Interviewer: What is the target?

Designer: Methyltransferase type 11 from a Chloroflexota bacterium. The site is a strand with neighbouring loops and helices. All structures and binding changes here are computed, not measured.

Interviewer: The target sequence is MASSDRLSFLLAFLRDRKAVGSITPSSAALSRAMGRRANIRHHANVAELGAGTGPVTRAILDQLPPTGRLWSFEINPDFVTRLRSRFVDPRLTIVPRSAETLADLAREVGIVGFDAVVSAIPFRMLGRDASTRLIGRVSEGMAPGAPFVAVQYSPFYLRPIVQDVFGNWDRSYFLWNIPPATIFRAEKR

The starting minibinder is MSRLMRNMLRLRKLIESGEASDEEVEKQLKKIKAELKKEDPDIEVILEIEIDEDGGLMLRVRPKSRD

A model of the two together, with the target as the first chain:
């Protein structure tokens, strides 16, 4: 079985290195993992939802091509101020608007849709109905084939919502968190 | 913390030890798969362990392809 053979190879590698036991991943490591799931290195027009204090913003900018653009949505005016002072990257635009306006922004900046969306919005805290509406509005602003990547600390919550909106899903558990963080991924069809 | 999350942390500890046998890890993965099945009994899934570029341990869960 392919997964069993891959597991045996992985375990042998880890035993020889002992590196896993010495690794203490930070929020930066989780943020970089999200960027990799969104294939940031291969996209030109990226949206970030719920930038907060910017750990995911930092990780996206580190992976973004020199010609890429990042639009980071944040509605809290204090966070907007802090993000603008923290980041002086010309590829970054802080968007002090609700993430539900993603499609409006795509039209305003002259793109068909965003090539990737990365979200740290705590959708479980918004509730099922509000989360479904918001993710639906976000999907309207995404280009065909674009990944939607969202971190949650609930292991199952977002799956039915992303299934309903995108018709596909996967999830990854980042095991260096306590509790493990859940990275949901779906693609715009 | 859910039983699923506890089983995932047990998987992490087994891998961190550097001394776990392939059989011990496979047994723990079967427990995790069983917990996932309880939540989504009509969905067959594939589990994959990945080490990312930062050495972060990921357990990927995706639906089994029909094609």
């Amino acid at each position: 079985m392919a997964s069993s053979d891959r597991l045996s190879f992985l375990l042998a590698f880890l035993r020889d290195r002992k590196a896993v036991g010495s690794i203490t991943p930070s929020s930066a490591a989780l943020s970089r993992a999200m960027g990799r799931r969104a294939n940031i290195r291969h996209h030109a027009n990226v949206a970030e939802l719920g930038a907060g204090t910017g750990p995911v913003t930092r990780a996206i900018l580190d992976q973004l091509p020199p010609t890429g653009r990042l639009w980071s949505f944040e509605i809290n005016p204090d966070f907007v101020t802090r993000l603008r002072s923290r980041f002086v990257d010309p590829r970054l635009t802080i968007v002090p608007r609700s993430a539900e306006t993603l499609a409006d922004l795509a039209r305003e900046v002259g793109i068909v849709g965003f090539d990737a969306v990365v979200s740290a919005i705590p959708f479980r805290m918004l509730g099922r109905d509000a989360s479904t509406r918001l993710i639906g509005r976000v999907s309207e602003g995404m280009a065909p084939g674009a990944p939607f990547v969202a971190v949650q600390y609930s292991p199952f919550y977002l799956r039915p919502i992303v299934q309903d909106v995108f018709g596909n899903w996967d999830r990854s558990y980042f095991l260096w968190n306590i509790p493990p963080a859940t990275i949901f991924r779906a693609e715009k069809r | 913390m859910s039983r699923l999350m506890r089983n995932m942390l047990r998987l992490r500890k087994l891998i961190e030890s550097g001394e776990a046998s392939d059989e011990e890890v496979e047994k723990q993965l079967k427990k995790i798969k069983a917990e996932l099945k309880k939540e989504d009994p009509d969905i067959e899934v594939i589990l994959e362990i990945e080490i990312d570029e930062d050495g972060g341990l990921m357990l990927r869960v995706r639906p089994k392809s029909r094609d």

Say we put R62P into the binder. Gain, loss, or no real change?

Designer: A large predicted loss. Binder Arg62 only grazes target Trp169 and Asp170, but with proline there, neighbouring Pro63 leaves Trp169. Proline may distort the binder's second strand, which pairs with the target's.

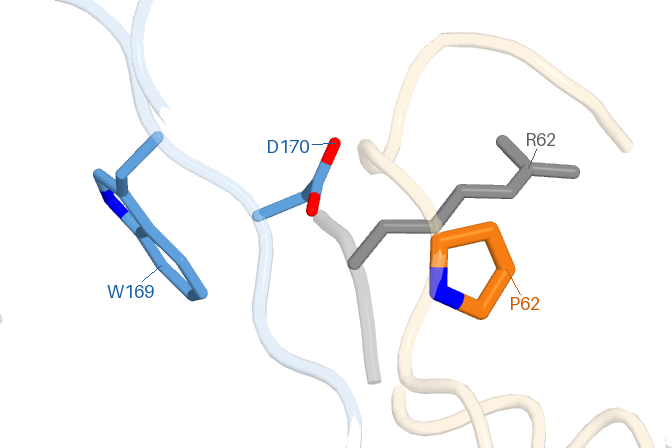
R62P, with the old side chain gray, the new one orange, and target Trp169 and Asp170 blue. Throughout, dashed lines are the polar contacts of just the one model drawn; a bond that most other predictions lack is treated as absent in the text.

Interviewer: Does the G18S, E19R variant lose affinity?

Designer: No, predicted affinity is preserved, and neither substitution is kept. In this binder loop, Ser18 brushes target Lys18 as well as Arg15, while position 19 makes no lasting contact either way.

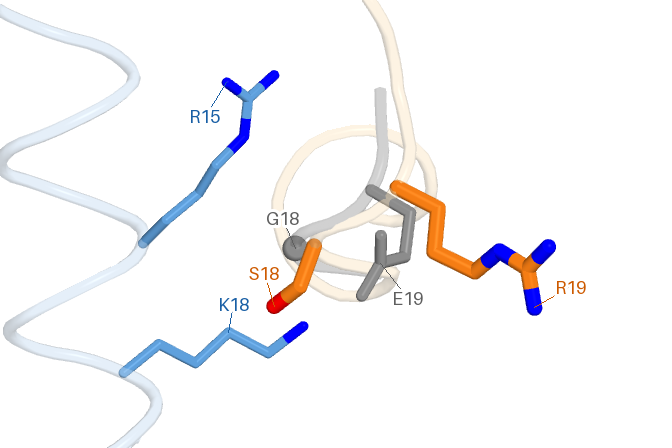
G18S and E19R, with target Arg15 and Lys18.

Interviewer: Is binding gained or reduced with E19M and R62F?

Designer: Neither; the prediction hardly moves, so the starting design stays. Binder Met19 is disengaged, and Phe62 rests against target Asp170. Arginine looks dispensable here, suggesting proline itself causes the earlier loss.

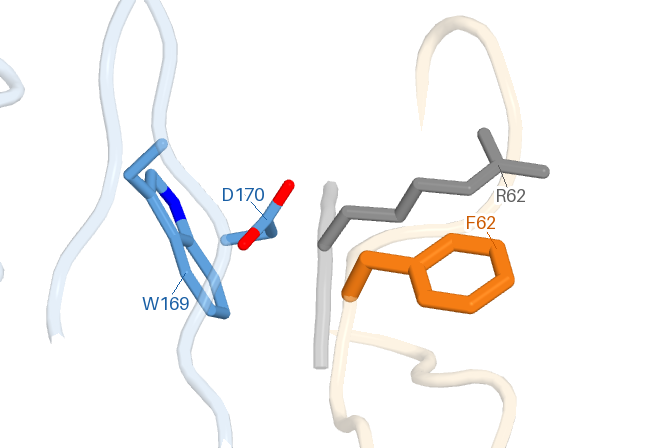
R62F, with target Trp169 and Asp170.

Interviewer: Is the L9M, E26R variant stronger than the running best, or weaker?

Designer: Neither; it is predicted to bind equivalently and is set aside. Binder Met9 reaches target Ile178 in addition to Pro180, and position 26 lies against target Leu7 with either charge.

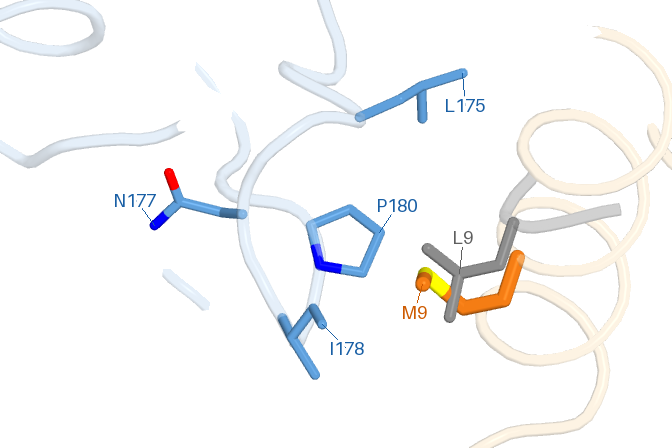
L9M, with target Ile178 and Pro180.

Interviewer: Do I15L and D22E improve binding?

Designer: Yes, predicted binding goes up, and both carry forward. Binder Leu15 settles against target Leu14, which isoleucine only skims. Binder Glu22 gives up aspartate's salt bridge to target Arg15, but reaches target Leu7 and the backbone of Ser8. Either could improve the fit to this helix.

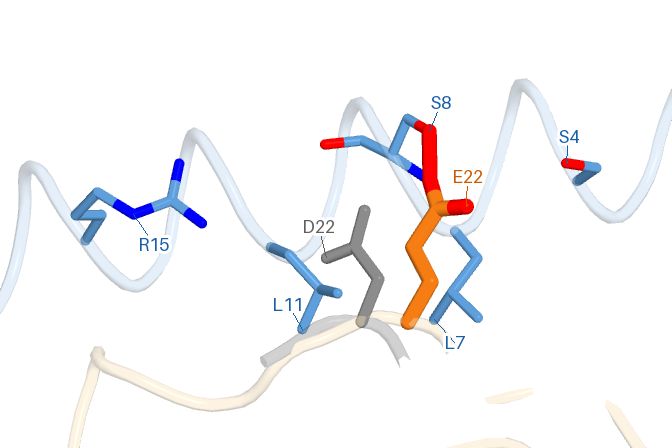
D22E, with target Leu7, Ser8, Leu11 and Arg15.

Interviewer: Suppose we add M8S. Gain, loss, or no real change?

Designer: A large computed loss. Binder Met8 lies against target Tyr173, Leu175 and Pro180, whereas serine scarcely reaches Leu175. A small polar side chain probably leaves this hydrophobic patch unfilled.

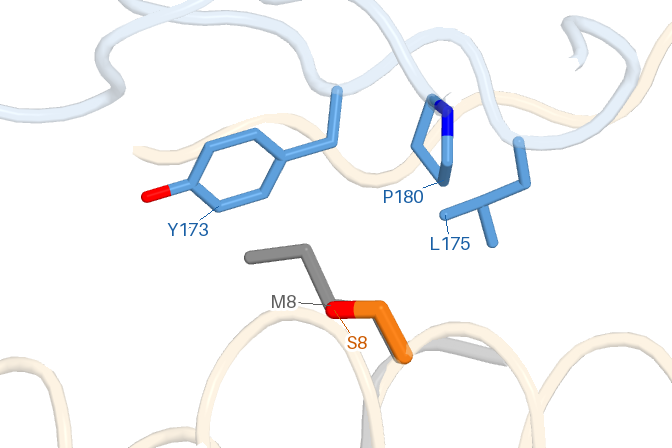
M8S, with target Tyr173, Leu175 and Pro180.

Interviewer: Does the E39R, R60I variant lose affinity?

Designer: Yes, predicted affinity falls sharply. Binder Ile60 trades a salt bridge with target Asp170 for contact with Ser172. Binder Arg39 still meets target Phe156, but its positive charge may be unwelcome near target Arg159 and Arg171. This round cannot separate the two.

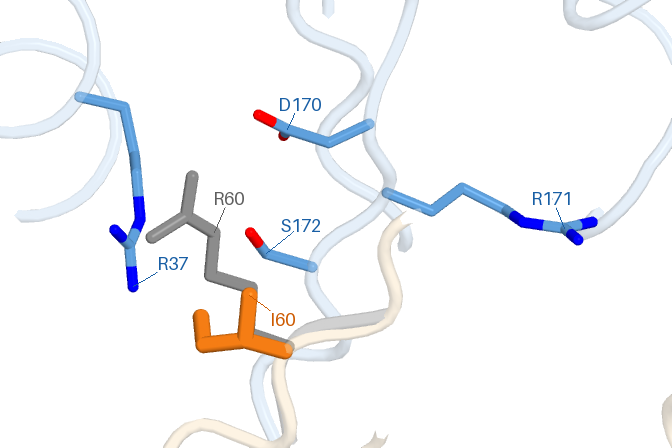
R60I, with target Arg37, Asp170 and Ser172.

Interviewer: Is binding gained or reduced with M8L, L36V and I49L?

Designer: Gained, in the prediction, and all three are kept. Their own contacts don't explain it. Binder Leu8 retains only target Tyr173, Val36 withdraws from target Phe156 and Tyr173, and Leu49 loosens from target Leu10. Elsewhere, binder Leu11 gains target Leu175 and binder Arg12 hydrogen-bonds to target Asn177, so the first helix may sit better.

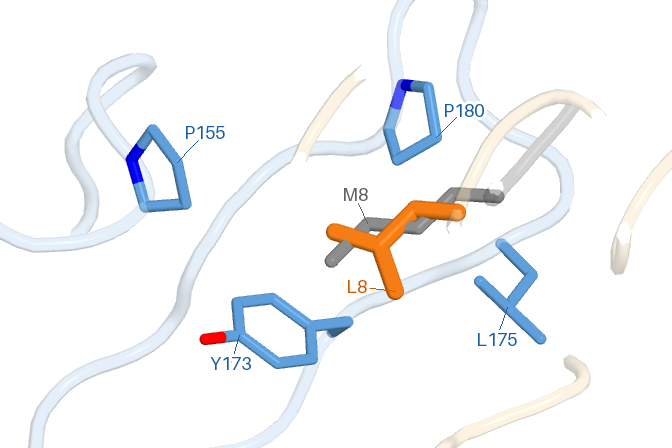
M8L, with target Pro155, Tyr173, Leu175 and Pro180.

Interviewer: Which describes the L15I, I51A, R60L variant: stronger or weaker?

Designer: Weaker, as modelled. Binder Ile15 eases off target Leu14, Ala51 keeps target Phe13 but loses Leu10 and Leu14, and binder Leu60 cannot form the salt bridge to target Asp170. Thinner hydrophobic packing is one plausible cause.

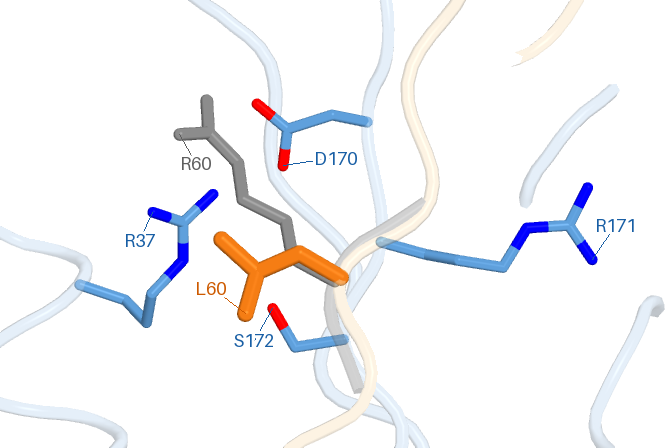
R60L, with target Arg37, Asp170 and Ser172.

Interviewer: Does L57F make it bind better?

Designer: No, it is predicted to bind worse. Binder Phe57 keeps leucine's contacts with target Leu175 and Trp176 and adds Leu14. However, binder Arg12 and Gly55 lose hydrogen bonds to Trp176, so the ring may crowd that loop.

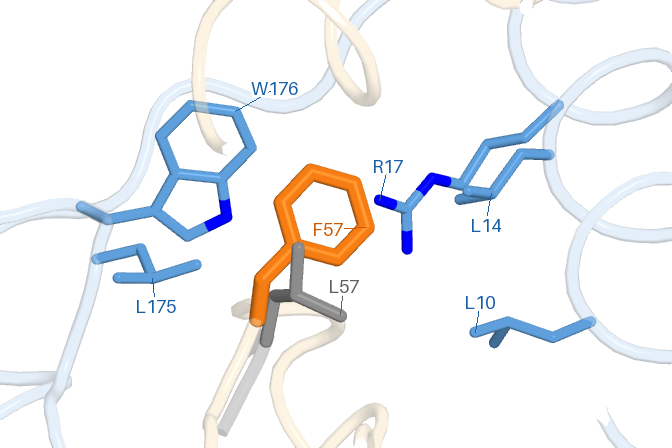
L57F, with target Leu14, Leu175 and Trp176.

Interviewer: Say we introduce E39K and L57P. Gain, loss, or no real change?

Designer: A predicted loss. Binder Pro57 preserves the contacts with target Leu175 and Trp176. In the running best, binder Glu39 forms salt bridges with target Arg159 and Arg171, and lysine forfeits both.

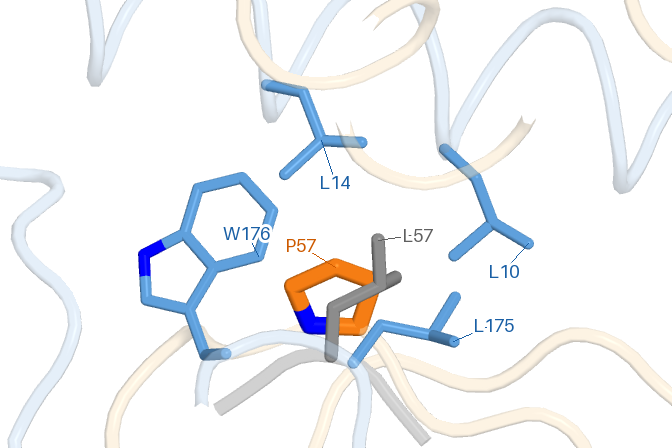
L57P, with target Leu10, Leu14, Leu175 and Trp176.

Interviewer: Does L57P alone lose affinity?

Designer: No, it gains predicted affinity and becomes the running best. Binder Pro57 adds target Leu14 and keeps the backbone hydrogen bond with target Leu175, which proline can still accept. Its compact ring may fit where phenylalanine's does not. This also points to E39K as the previous round's liability.

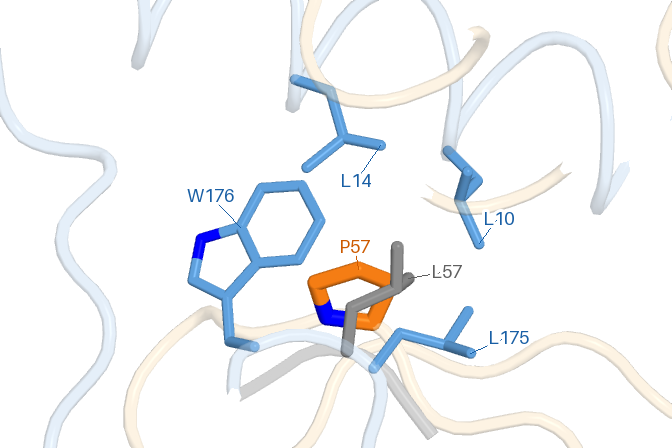
L57P, with target Leu10, Leu14, Leu175 and Trp176.

Interviewer: Is binding gained or reduced with R12H and L15P?

Designer: Greatly reduced, by prediction. Both binder positions let go of target Trp176, as does binder Glu16. There are new contacts, His12 with target Leu14 and Ile178, and Pro15 with target Arg15 and Lys18, but proline probably disrupts the binder's first helix.

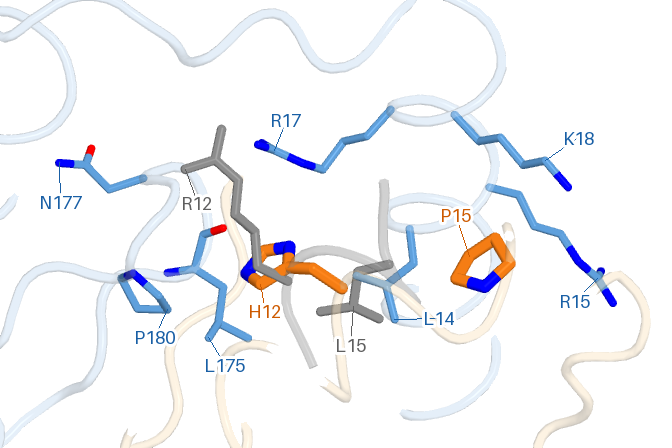
R12H and L15P, with target Leu14, Arg15, Lys18 and Leu175.

Interviewer: Is the E22D, L49I variant stronger or weaker than the running best?

Designer: Weaker, according to the prediction. Binder Asp22 keeps a hydrogen bond to target Ser8 but exchanges target Leu7 for Leu11, while position 49 meets target Leu10 either way. Glutamate's reach may matter, though neither reversion appears alone.

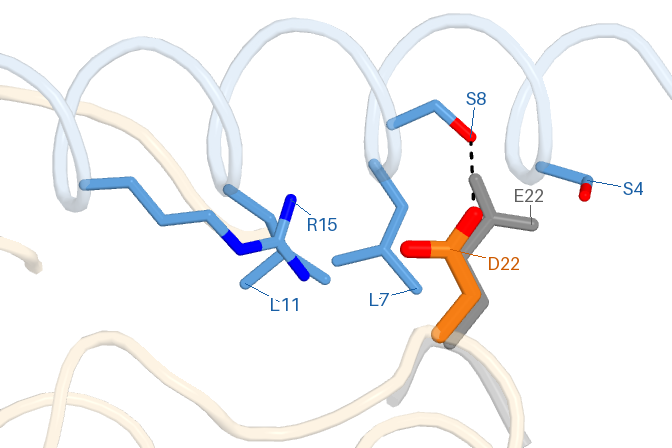
E22D, with target Leu7, Ser8 and Leu11.

Interviewer: Do E16A and R60H improve binding?

Designer: Yes, computed binding goes up, and both are kept. Binder Ala16 stays against target Trp176 but loses a backbone hydrogen bond to target Lys18. Binder His60 gives up the salt bridge to target Asp170, hydrogen-bonds to target Ser172 and rests against target Arg37. Mostly neutral histidine may relieve repulsion from Arg37 while offering a polar contact that isoleucine and leucine cannot, although its effect isn't isolated.

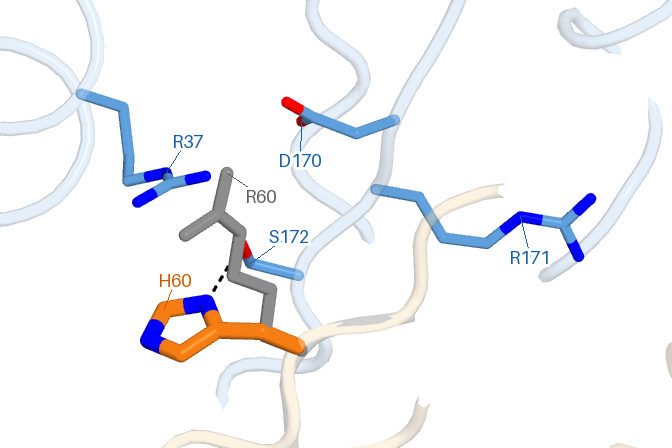
R60H, with target Arg37, Asp170 and Ser172.

Interviewer: Which design is best overall?

Designer: This one, predicted to bind far better than the start, with a confidently modelled interface. It carries M8L, I15L, E16A, D22E, L36V, I49L, L57P and R60H: MSRLMRNLLRLRKLLASGEASEEEVEKQLKKIKAEVKKEDPDIEVILELEIDEDGGPMLHVRPKSRD

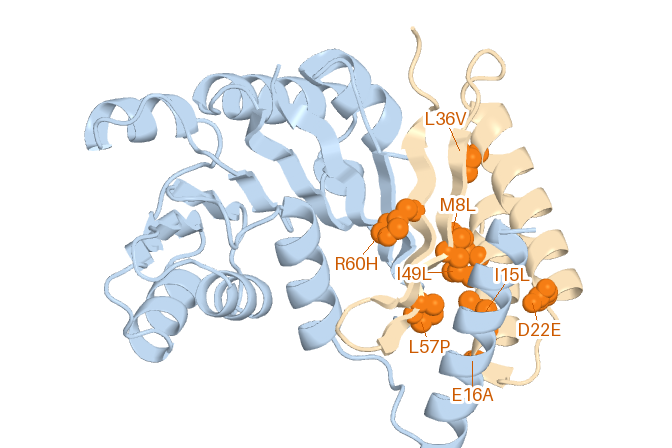
The final complex, with the target pale blue, the binder pale orange and side chains that differ from the start as orange spheres.

Interviewer: What does this target want from a binder?

Designer: The predictions favor a strand whose positions 57, 59 and 61 pair with the backbone of target Leu175, Tyr173 and Arg171, with proline at 57. Around it they favor hydrophobic side chains: binder Leu8 on target Tyr173, Leu15 on target Leu14 and Trp176, and Ile51 on target Leu10, Phe13 and Leu14. Binder Arg12 also lies across target Leu175 and Trp176.

Among polar residues, they favor binder Glu39 facing target Arg159 and Arg171 and, on evidence from combined substitutions, Glu22 at target Ser8 and His60 beside target Arg37. They disfavor binder serine at 8, phenylalanine at 57, positive charge at 39, and proline at 62 or, probably, 15.